The target is the transcriptional modulator of MazE/toxin MazF, possibly a single domain of it.

Target sequence: MLNSQNKARCFRIGEIYLMKFNGRAHEQQGWRPGLVFQNNTGNQYSPNIIALPLTSSLKKRSQPTHVFIPANDDTKLKKDSMVLCENPECISKDRIGSYITTLPDQYMSQVTIANLLATSSISFINPEELITTWEKSLVLNSVSF

Starting binder: SEDLDRMNAAELANVIRRRWRRVREALDDPDLSGLEKMHRLRELLTQFAAAGDAFKRQLRADA

Folding the sequences together gives this model.
Amino acid sequence: MLNSQNKARCFRIGEIYLMKFNGRAHEQQGWRPGLVFQNNTGNQYSPNIIALPLTSSLKKRSQPTHVFIPANDDTKLKKDSMVLCENPECISKDRIGSYITTLPDQYMSQVTIANLLATSSISFINPEELITTWEKSLVLNSVSF
Amino acid sequence: SEDLDRMNAAELANVIRRRWRRVREALDDPDLSGLEKMHRLRELLTQFAAAGDAFKRQLRADA
């Protein structure tokens, strides 16, 4: 339980690790794949990671907050899986095991949309603010060499 | 469907605004509910995200 400080493991958004999720009520407590879904500043400095669980149970595959991830050479998963984007969990770094893979960007885009649906965050998006933010971001980057 | 890769940044900003309007209309639609609403919203958000991606690509090309 109490570990000496691990060597600098660097968690990045989009990585999948074996994680010990909170199994409450009807869920089996145990290790299962989890997707790191936290910005990289938080990944560096927080003792906790926001994670989305994966399941190899493909029931409710059509649910809009689930994202199907095929097992193939691109994903490096051994089983077809779903990301349950409605079930974010705060996981201590001490409960994160071995690295499994990094999810390709096309699936990260789908996960992002499914999470927006699950949180109803879409009700608060202003497209003019997004457009302005993107324009300002590129101006700041163009100052660099 | 629209050919986003042939548009300039101003045109793409207008596509972003139109596609967001479609999302808003679905969100506020009283005849659309439950899983059907969520499926429709997911489809529309995917199209919106594609316009946002194209806009960012065009801004980088213009920089």
């Amino acid at each position: 339980m109490l570990n000496s400080q691990n060597k600098a493991r660097c968690f990045r958004i989009g990585e999948i690790y074996l994680m010990k999720f909170n199994g409450r009520a009807h869920e089996q407590q145990g290790w299962r794949p989890g997707l790191v879904f936290q910005n990289n500043t938080g990944n560096q400095y927080s003792p906790n990671i926001i994670a989305l669980p994966l399941t190899s149970s493909l029931k409710k595959r059509s649910q809009p907050t689930h994202v199907f991830i095929p097992a193939n050479d691109d994903t490096k998963l051994k089983k077809d899986s779903m990301v349950l984007c409605e079930n974010p969990e705060c996981i201590s770094k001490d409960r994160i095991g071995s690295y499994i893979t990094t999810l390709p960007d096309q699936y990260m885009s789908q996960v992002t949309i499914a999470n927006l649906l699950a949180t109803s965050s879409i009700s608060f998006i202003n497209p003019e603010e997004l457009i302005t933010t993107w324009e300002k971001s590129l101006v700041l980057n163009s100052v660099s060499f | 469907s629209e050919d986003l890769d042939r548009m300039n940044a101003a045109e793409l900003a207008n596509v972003i605004r139109r596609r967001w309007r479609r999302v808003r209309e679905a969100l506020d639609d009283p005849d659309l509910s439950g899983l059907e609403k969520m499926h429709r919203l997911r489809e529309l958000l995917t199209q919106f995200a594609a316009a946002g991606d194209a806009f960012k690509r065009q801004l980088r090309a213009d920089a």

Structures and outcomes alike were computed, so each verdict reflects how a structure prediction model rated the interface, with no assay behind it.

The first variant combined W20Y and M38E. In the binder's first helix, Trp20 lay against the target's Ile122, Ile125 and Pro127; in the second, Met38 touched the target's Pro64. Predicted affinity was higher, and this became the current lead. Tyr20 still packed on Ile122 and Pro127 while hydrogen-bonding to the backbone of Ile122 and Ile125. Glu38 kept Pro64 and added the target's Leu117, although binder Leu27 lost Ile122. A ring tipped with a hydroxyl plausibly suited a greasy patch with exposed backbone, but the two mutations could not be credited separately.

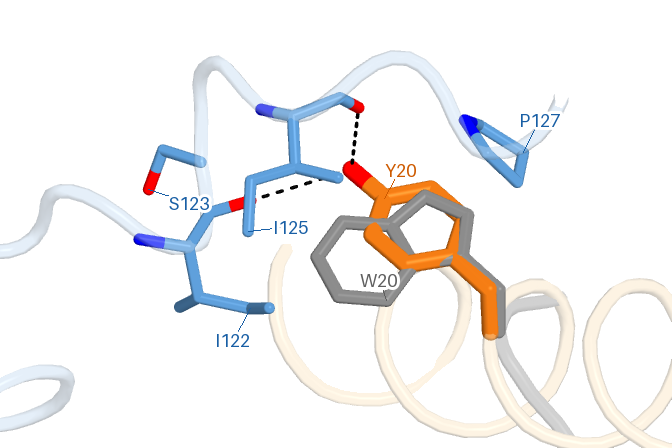
W20Y, with the old side chain gray, the new one orange, and target residues Ile122, Ser123, Ile125 and Pro127 blue. Each close-up shows one of several predicted models, with close polar atoms joined by dashes; the description keeps to bonds found in a majority of the models.

L35A shortened a second-helix leucine that rested on the target's Pro64. The variant scored far below the current lead. The model could not place it with confidence, perhaps because a methyl group was too short to cover the proline ring.

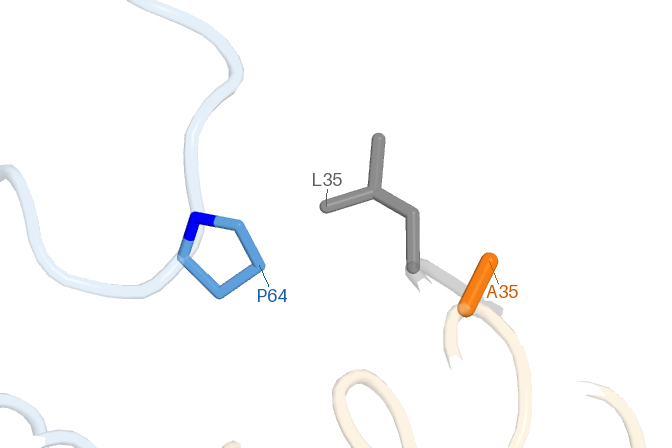
L35A near target Pro64, with the variant laid onto the earlier design's pose.

Near the end of that helix, L59Y replaced a leucine packed against the target's Trp134, Glu135 and Leu138. By the model, this design was much less likely to bind. Tyr59 kept Glu135 and Leu138 and reached Val139, but left Trp134, suggesting that the long, flat ring fitted this spot less well than leucine.

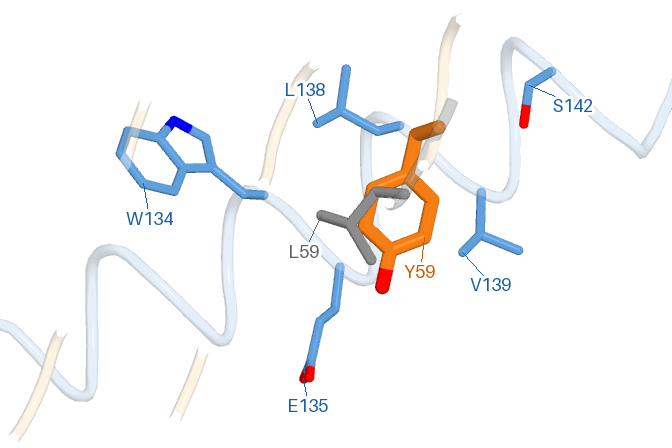
L59Y beside target Trp134, Glu135, Leu138 and Val139.

A13L enlarged a first-helix alanine that sat against the target's Ile131. Predicted affinity was far lower. No reliable pose emerged; the helices probably approached too closely here to admit a leucine.

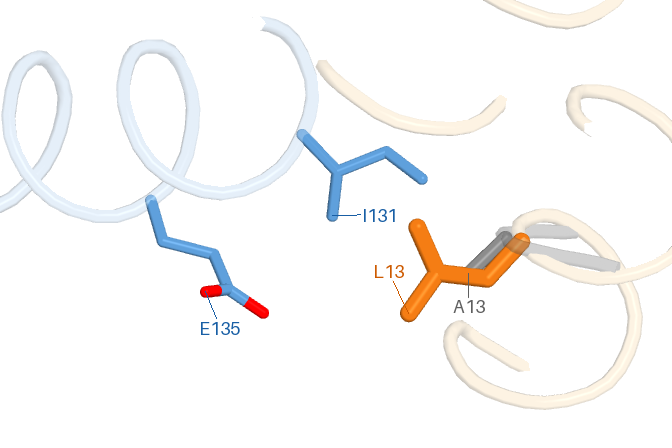
A13L near target Ile131 and Glu135, superimposed on the earlier design's pose.

Binder Phe55, in the second helix, lay across the target's Ile131, Trp134 and Glu135, and F55P swapped it for proline. The result scored well below the current lead and had no dependable placement. Losing the aromatic ring and inserting a helix breaker could each have contributed.

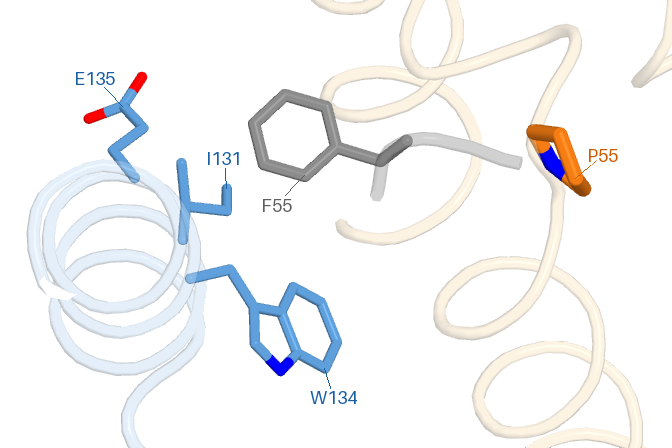
F55P near target Ile131, Trp134 and Glu135, overlaid on the earlier design's pose.

R17H altered a first-helix arginine that packed on the target's Glu128 and Ile131 and formed a salt bridge with Glu128. The model judged binding much less likely. His17 touched the same residues and hydrogen-bonded to Glu128, but the salt bridge was gone. A short, mostly neutral side chain was apparently a poor substitute for arginine's charge and reach.

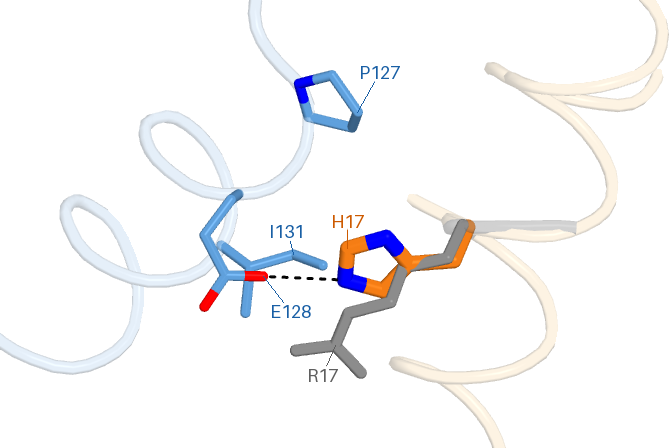
R17H with target Pro127, Glu128 and Ile131.

E38M and L59M came together. Binder Glu38 had touched the target's Pro64 and Leu117, and Leu59 the patch of Trp134, Glu135 and Leu138. Predicted affinity was much lower. With no trustworthy pose, there was no telling which methionine was responsible.

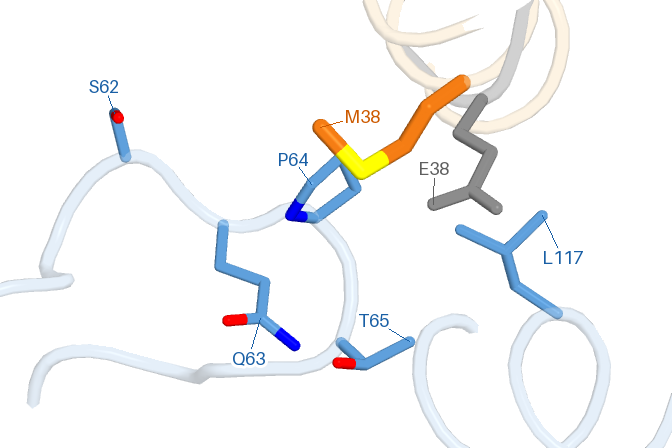
E38M near target Pro64 and Leu117, with the variant placed on the earlier design's pose.

The next variant paired L59R, at the same leucine on the target's Trp134 patch, with R60M, whose arginine only grazed the target's Leu138. It scored below the current lead. Arg59 gave up Trp134 and Leu138 and merely brushed Glu135, while Met60 remained peripheral. Lost hydrophobic packing at position 59 was the likelier cause, though it was not isolated.

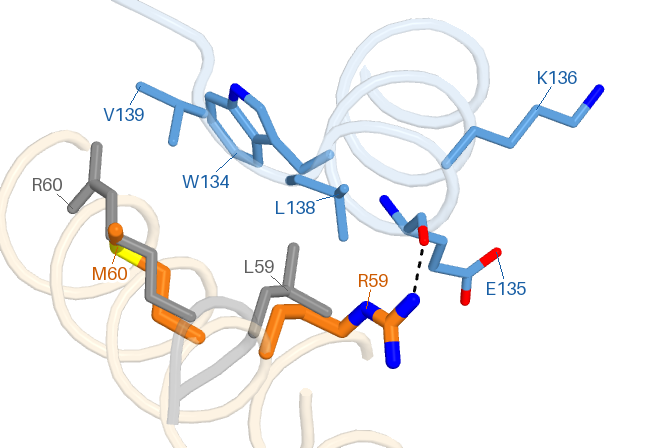
L59R and R60M alongside target Trp134, Glu135 and Leu138.

R17Q replaced the arginine paired with the target's Glu128, while T46R changed a second-helix threonine that just reached the target's Ile113. This combination was far less likely to bind, by the model, and its pose was uncertain. Glutamine could not supply the salt bridge, echoing R17H, but the bulky Arg46 may also have mattered.

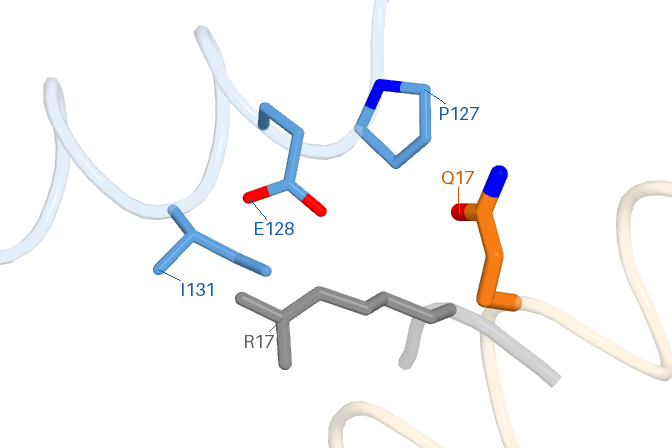
R17Q near target Glu128 and Ile131, superimposed on the earlier design's pose.

V23F put a ring on the first helix where valine had only skimmed the target's Ile122. Predicted affinity was lower. Phe23 did pack on Ile122, so the contacts did not explain the drop; crowding of neighboring binder side chains was one possibility.

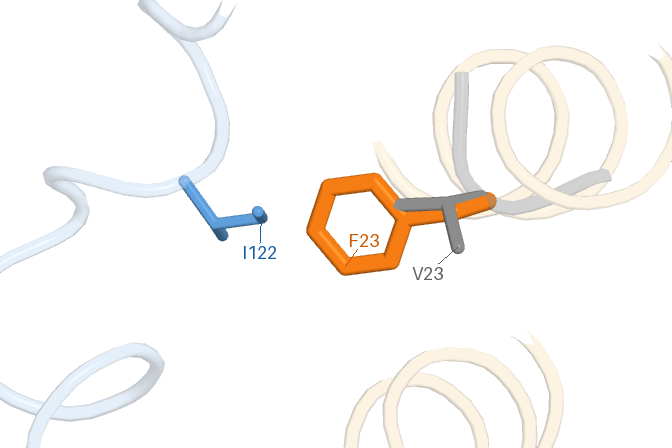
V23F next to target Ile122.

R42F changed a second-helix arginine that, in the current lead, packed on the target's Pro64 and hydrogen-bonded to Gln110 and the backbone of Pro64 and His66. The variant scored above the current lead and took its place. Phe42 gave up those hydrogen bonds and settled against the target's Gln110, Ile113, Ala114 and Leu117. Covering this largely nonpolar helix face was probably worth more than polar bonds that had to compete with water.

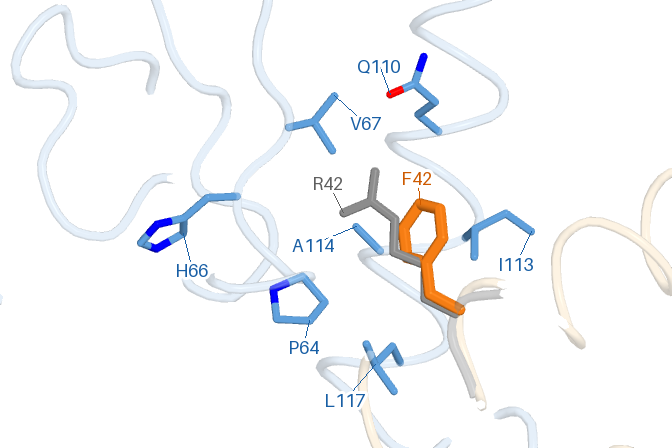
R42F among target Pro64, His66, Gln110, Ile113, Ala114 and Leu117.

L27R and K56R put an arginine in each helix, where Leu27 had touched the target's Ser123 and Lys56 its Trp134. The model found this variant less likely to bind. Arg56 stayed on Trp134, and Arg27 both packed on Ser123 and hydrogen-bonded to it, but binder Arg24 lost its bond to that serine's backbone. The neighboring arginines may have competed, although K56R could not be excluded as the cause.

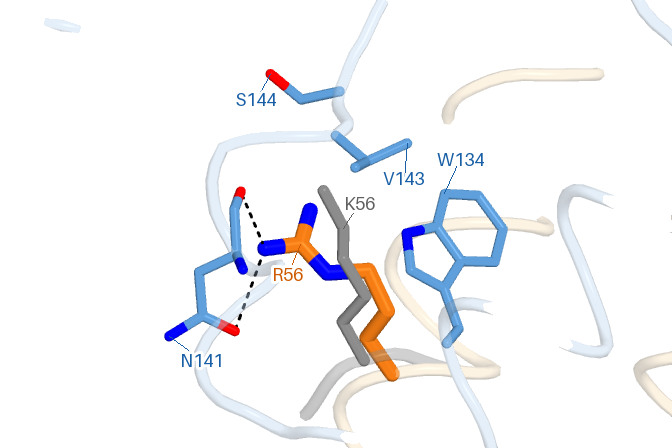
K56R with target Trp134, Asn141, Val143 and Ser144.

S33E, at a binder loop serine with no persistent target contact, was combined with E38M, at the glutamate on the target's Pro64 and Leu117. Predicted affinity was far lower. Glu33 made no lasting contact either. Met38 kept Pro64 and Leu117 and added Gln110, yet binder Tyr20 stopped packing on Ile122 and Phe42 lost Ala114, hinting that the binder had shifted. Both variants restoring Met38 fared poorly, but each carried another mutation.

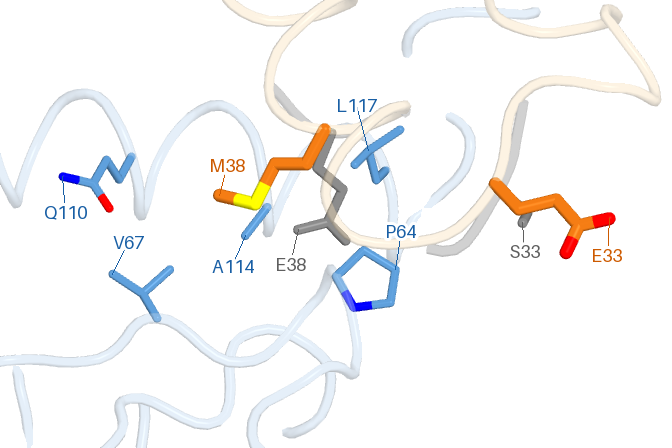
E38M and S33E with target Pro64, Gln110, Ala114 and Leu117, the old binder laid onto the new pose.

L27Q returned to the first-helix leucine resting on the target's Ser123. By the model, this variant was more likely to bind, and it became the current lead. Gln27 hydrogen-bonded to Ser123, while binder Arg24 kept its backbone bond and now also packed on the serine. Arg27 had made a hydrogen bond too, so the advantage probably lay in a neutral polar partner that left Arg24 undisturbed.

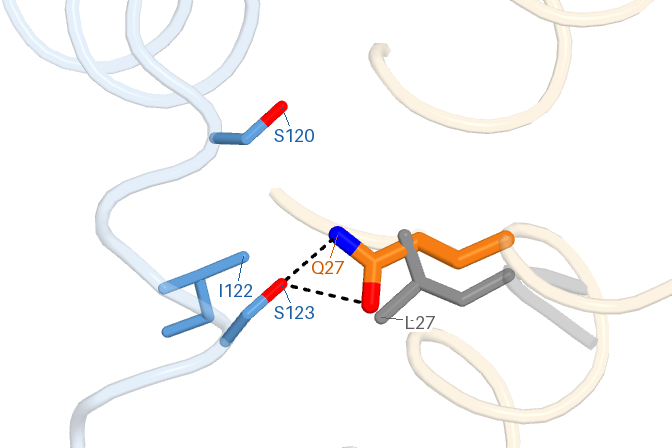
L27Q with target Ser120, Ile122 and Ser123.

F48L trimmed a second-helix phenylalanine that packed on the target's Ile122. The design scored far below the current lead. Leu48 still touched Ile122, but binder Tyr20 lost its hydrogen bond to that residue's backbone, and Val23 lost its packing there. The larger ring seemed to have held its neighbors in position.

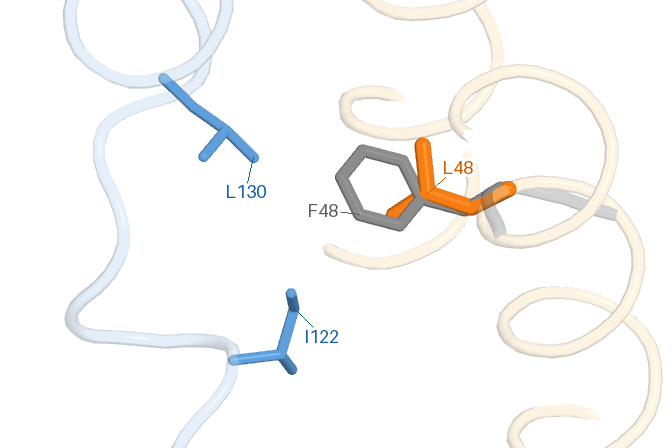
F48L near target Ile122 and Leu130.

R17W and F55N replaced the arginine bridging to the target's Glu128 and the phenylalanine covering its Ile131, Trp134 and Glu135. Predicted affinity was much lower, and the model settled on no convincing pose. Either the missing charge or the missing hydrophobic surface might have been enough.

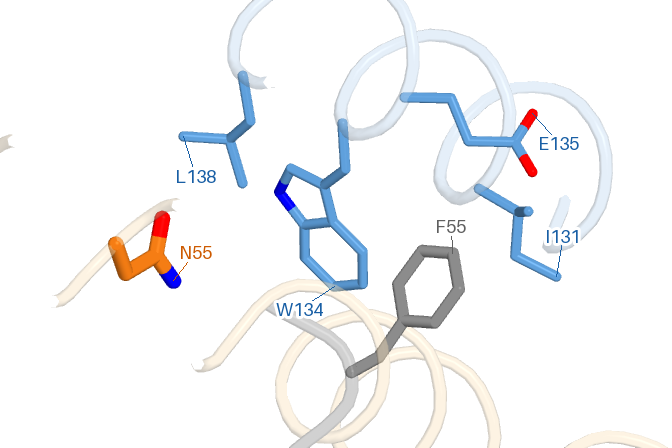
F55N near target Ile131, Trp134, Glu135 and Leu138, overlaid on the earlier design's pose.

T46V exchanged a hydroxyl for a methyl on the binder threonine at the fringe of the target's Ile113. This variant scored below the current lead. Val46 packed on Ile113, leaving the loss unexplained by its contacts. As with V23F, a closer hydrophobic contact did not guarantee a better prediction.

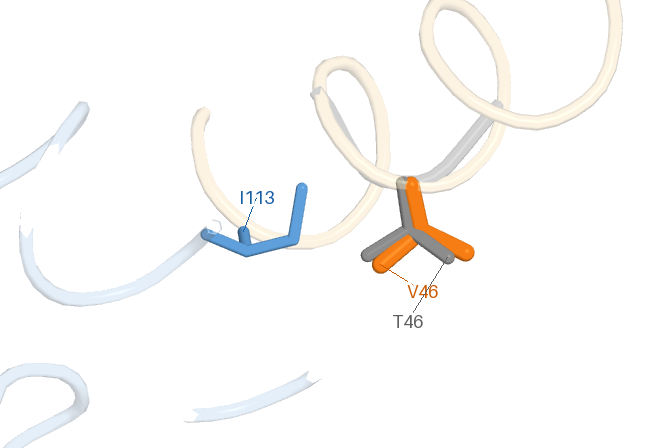
T46V beside target Ile113.

I16Q and K56P changed a first-helix isoleucine on the target's Ile131 and the second-helix lysine on its Trp134. The model rated binding far less likely and gave no reliable placement. A polar amide against Ile131 and a proline within a helix were both plausible liabilities, and their effects could not be separated.

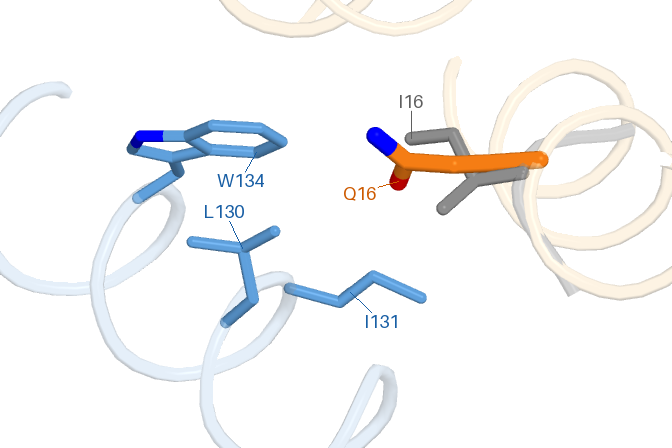
I16Q near target Leu130, Ile131 and Trp134, with the variant laid onto the earlier design's pose.

F55I put a branched aliphatic side chain in place of the ring spanning the target's Ile131, Trp134 and Glu135. Predicted affinity was far lower. Ile55 retained only Trp134. Binder Ile16 gained contact with that tryptophan, but Arg24 stopped packing on Ser123, Glu38 on Leu117 and Leu59 on Glu135. Hydrophobicity alone seemed insufficient: the ring's breadth probably helped seat the whole binder.

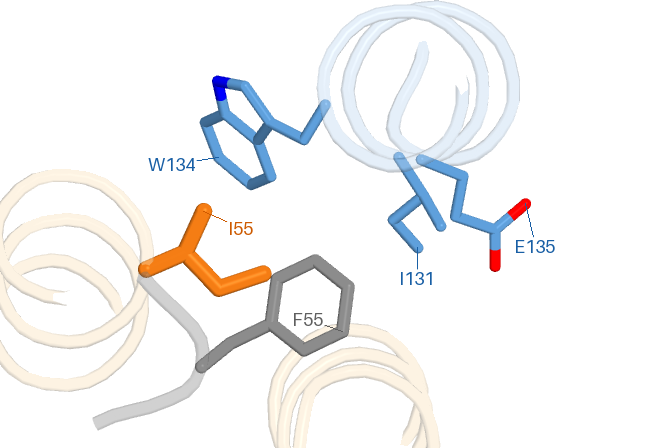
F55I with target Ile131, Trp134 and Glu135.

The best design overall was the L27Q variant, which also carried W20Y, M38E and R42F. It scored far above the starting binder, and its interface was predicted with confidence.

Final binder: SEDLDRMNAAELANVIRRRYRRVREAQDDPDLSGLEKEHRLFELLTQFAAAGDAFKRQLRADA

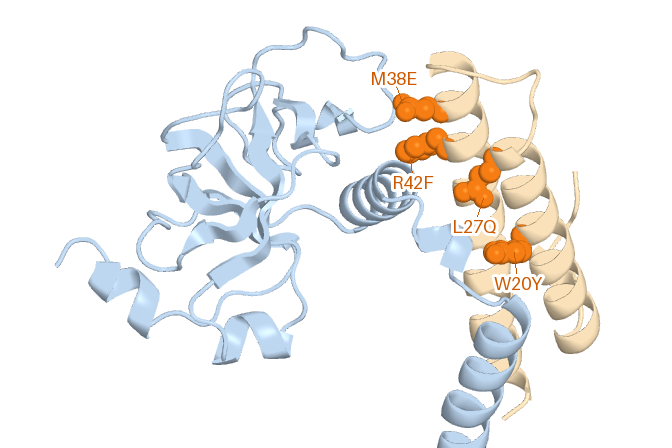
The whole final complex, with the target pale blue, the binder pale orange and the side chains that differ from the start as orange spheres.

For this target, the predictions favored a pair of helices laying well-fitted nonpolar side chains over its hydrophobic surface. Against the target's Ile131, Trp134 and Leu138, that meant a small residue at binder position 13, a broad ring at 55 and leucine at 59, supported by Ile16 and Lys56. The target's Ile113, Ala114 and Leu117 preferred phenylalanine to arginine at 42, alongside binder Leu41 and Leu45. Its Pro64 was covered by Leu35 and Glu38, and its Ile122 by Tyr20, Val23 and Phe48.

The favored polar contacts were specific: binder Arg17 paired with the target's Glu128, Tyr20 bonded to the backbone of Ile122 and Ile125, and Arg24 and a neutral Gln27 shared Ser123. Tyr20 and Glu38 were only ever introduced as a pair, so their separate merits remained open. The predictions argued against shrinking positions 35, 48 or 55, enlarging 13 or 23, replacing Leu59, removing the charge at 17, putting valine at 46, or placing proline in the second helix.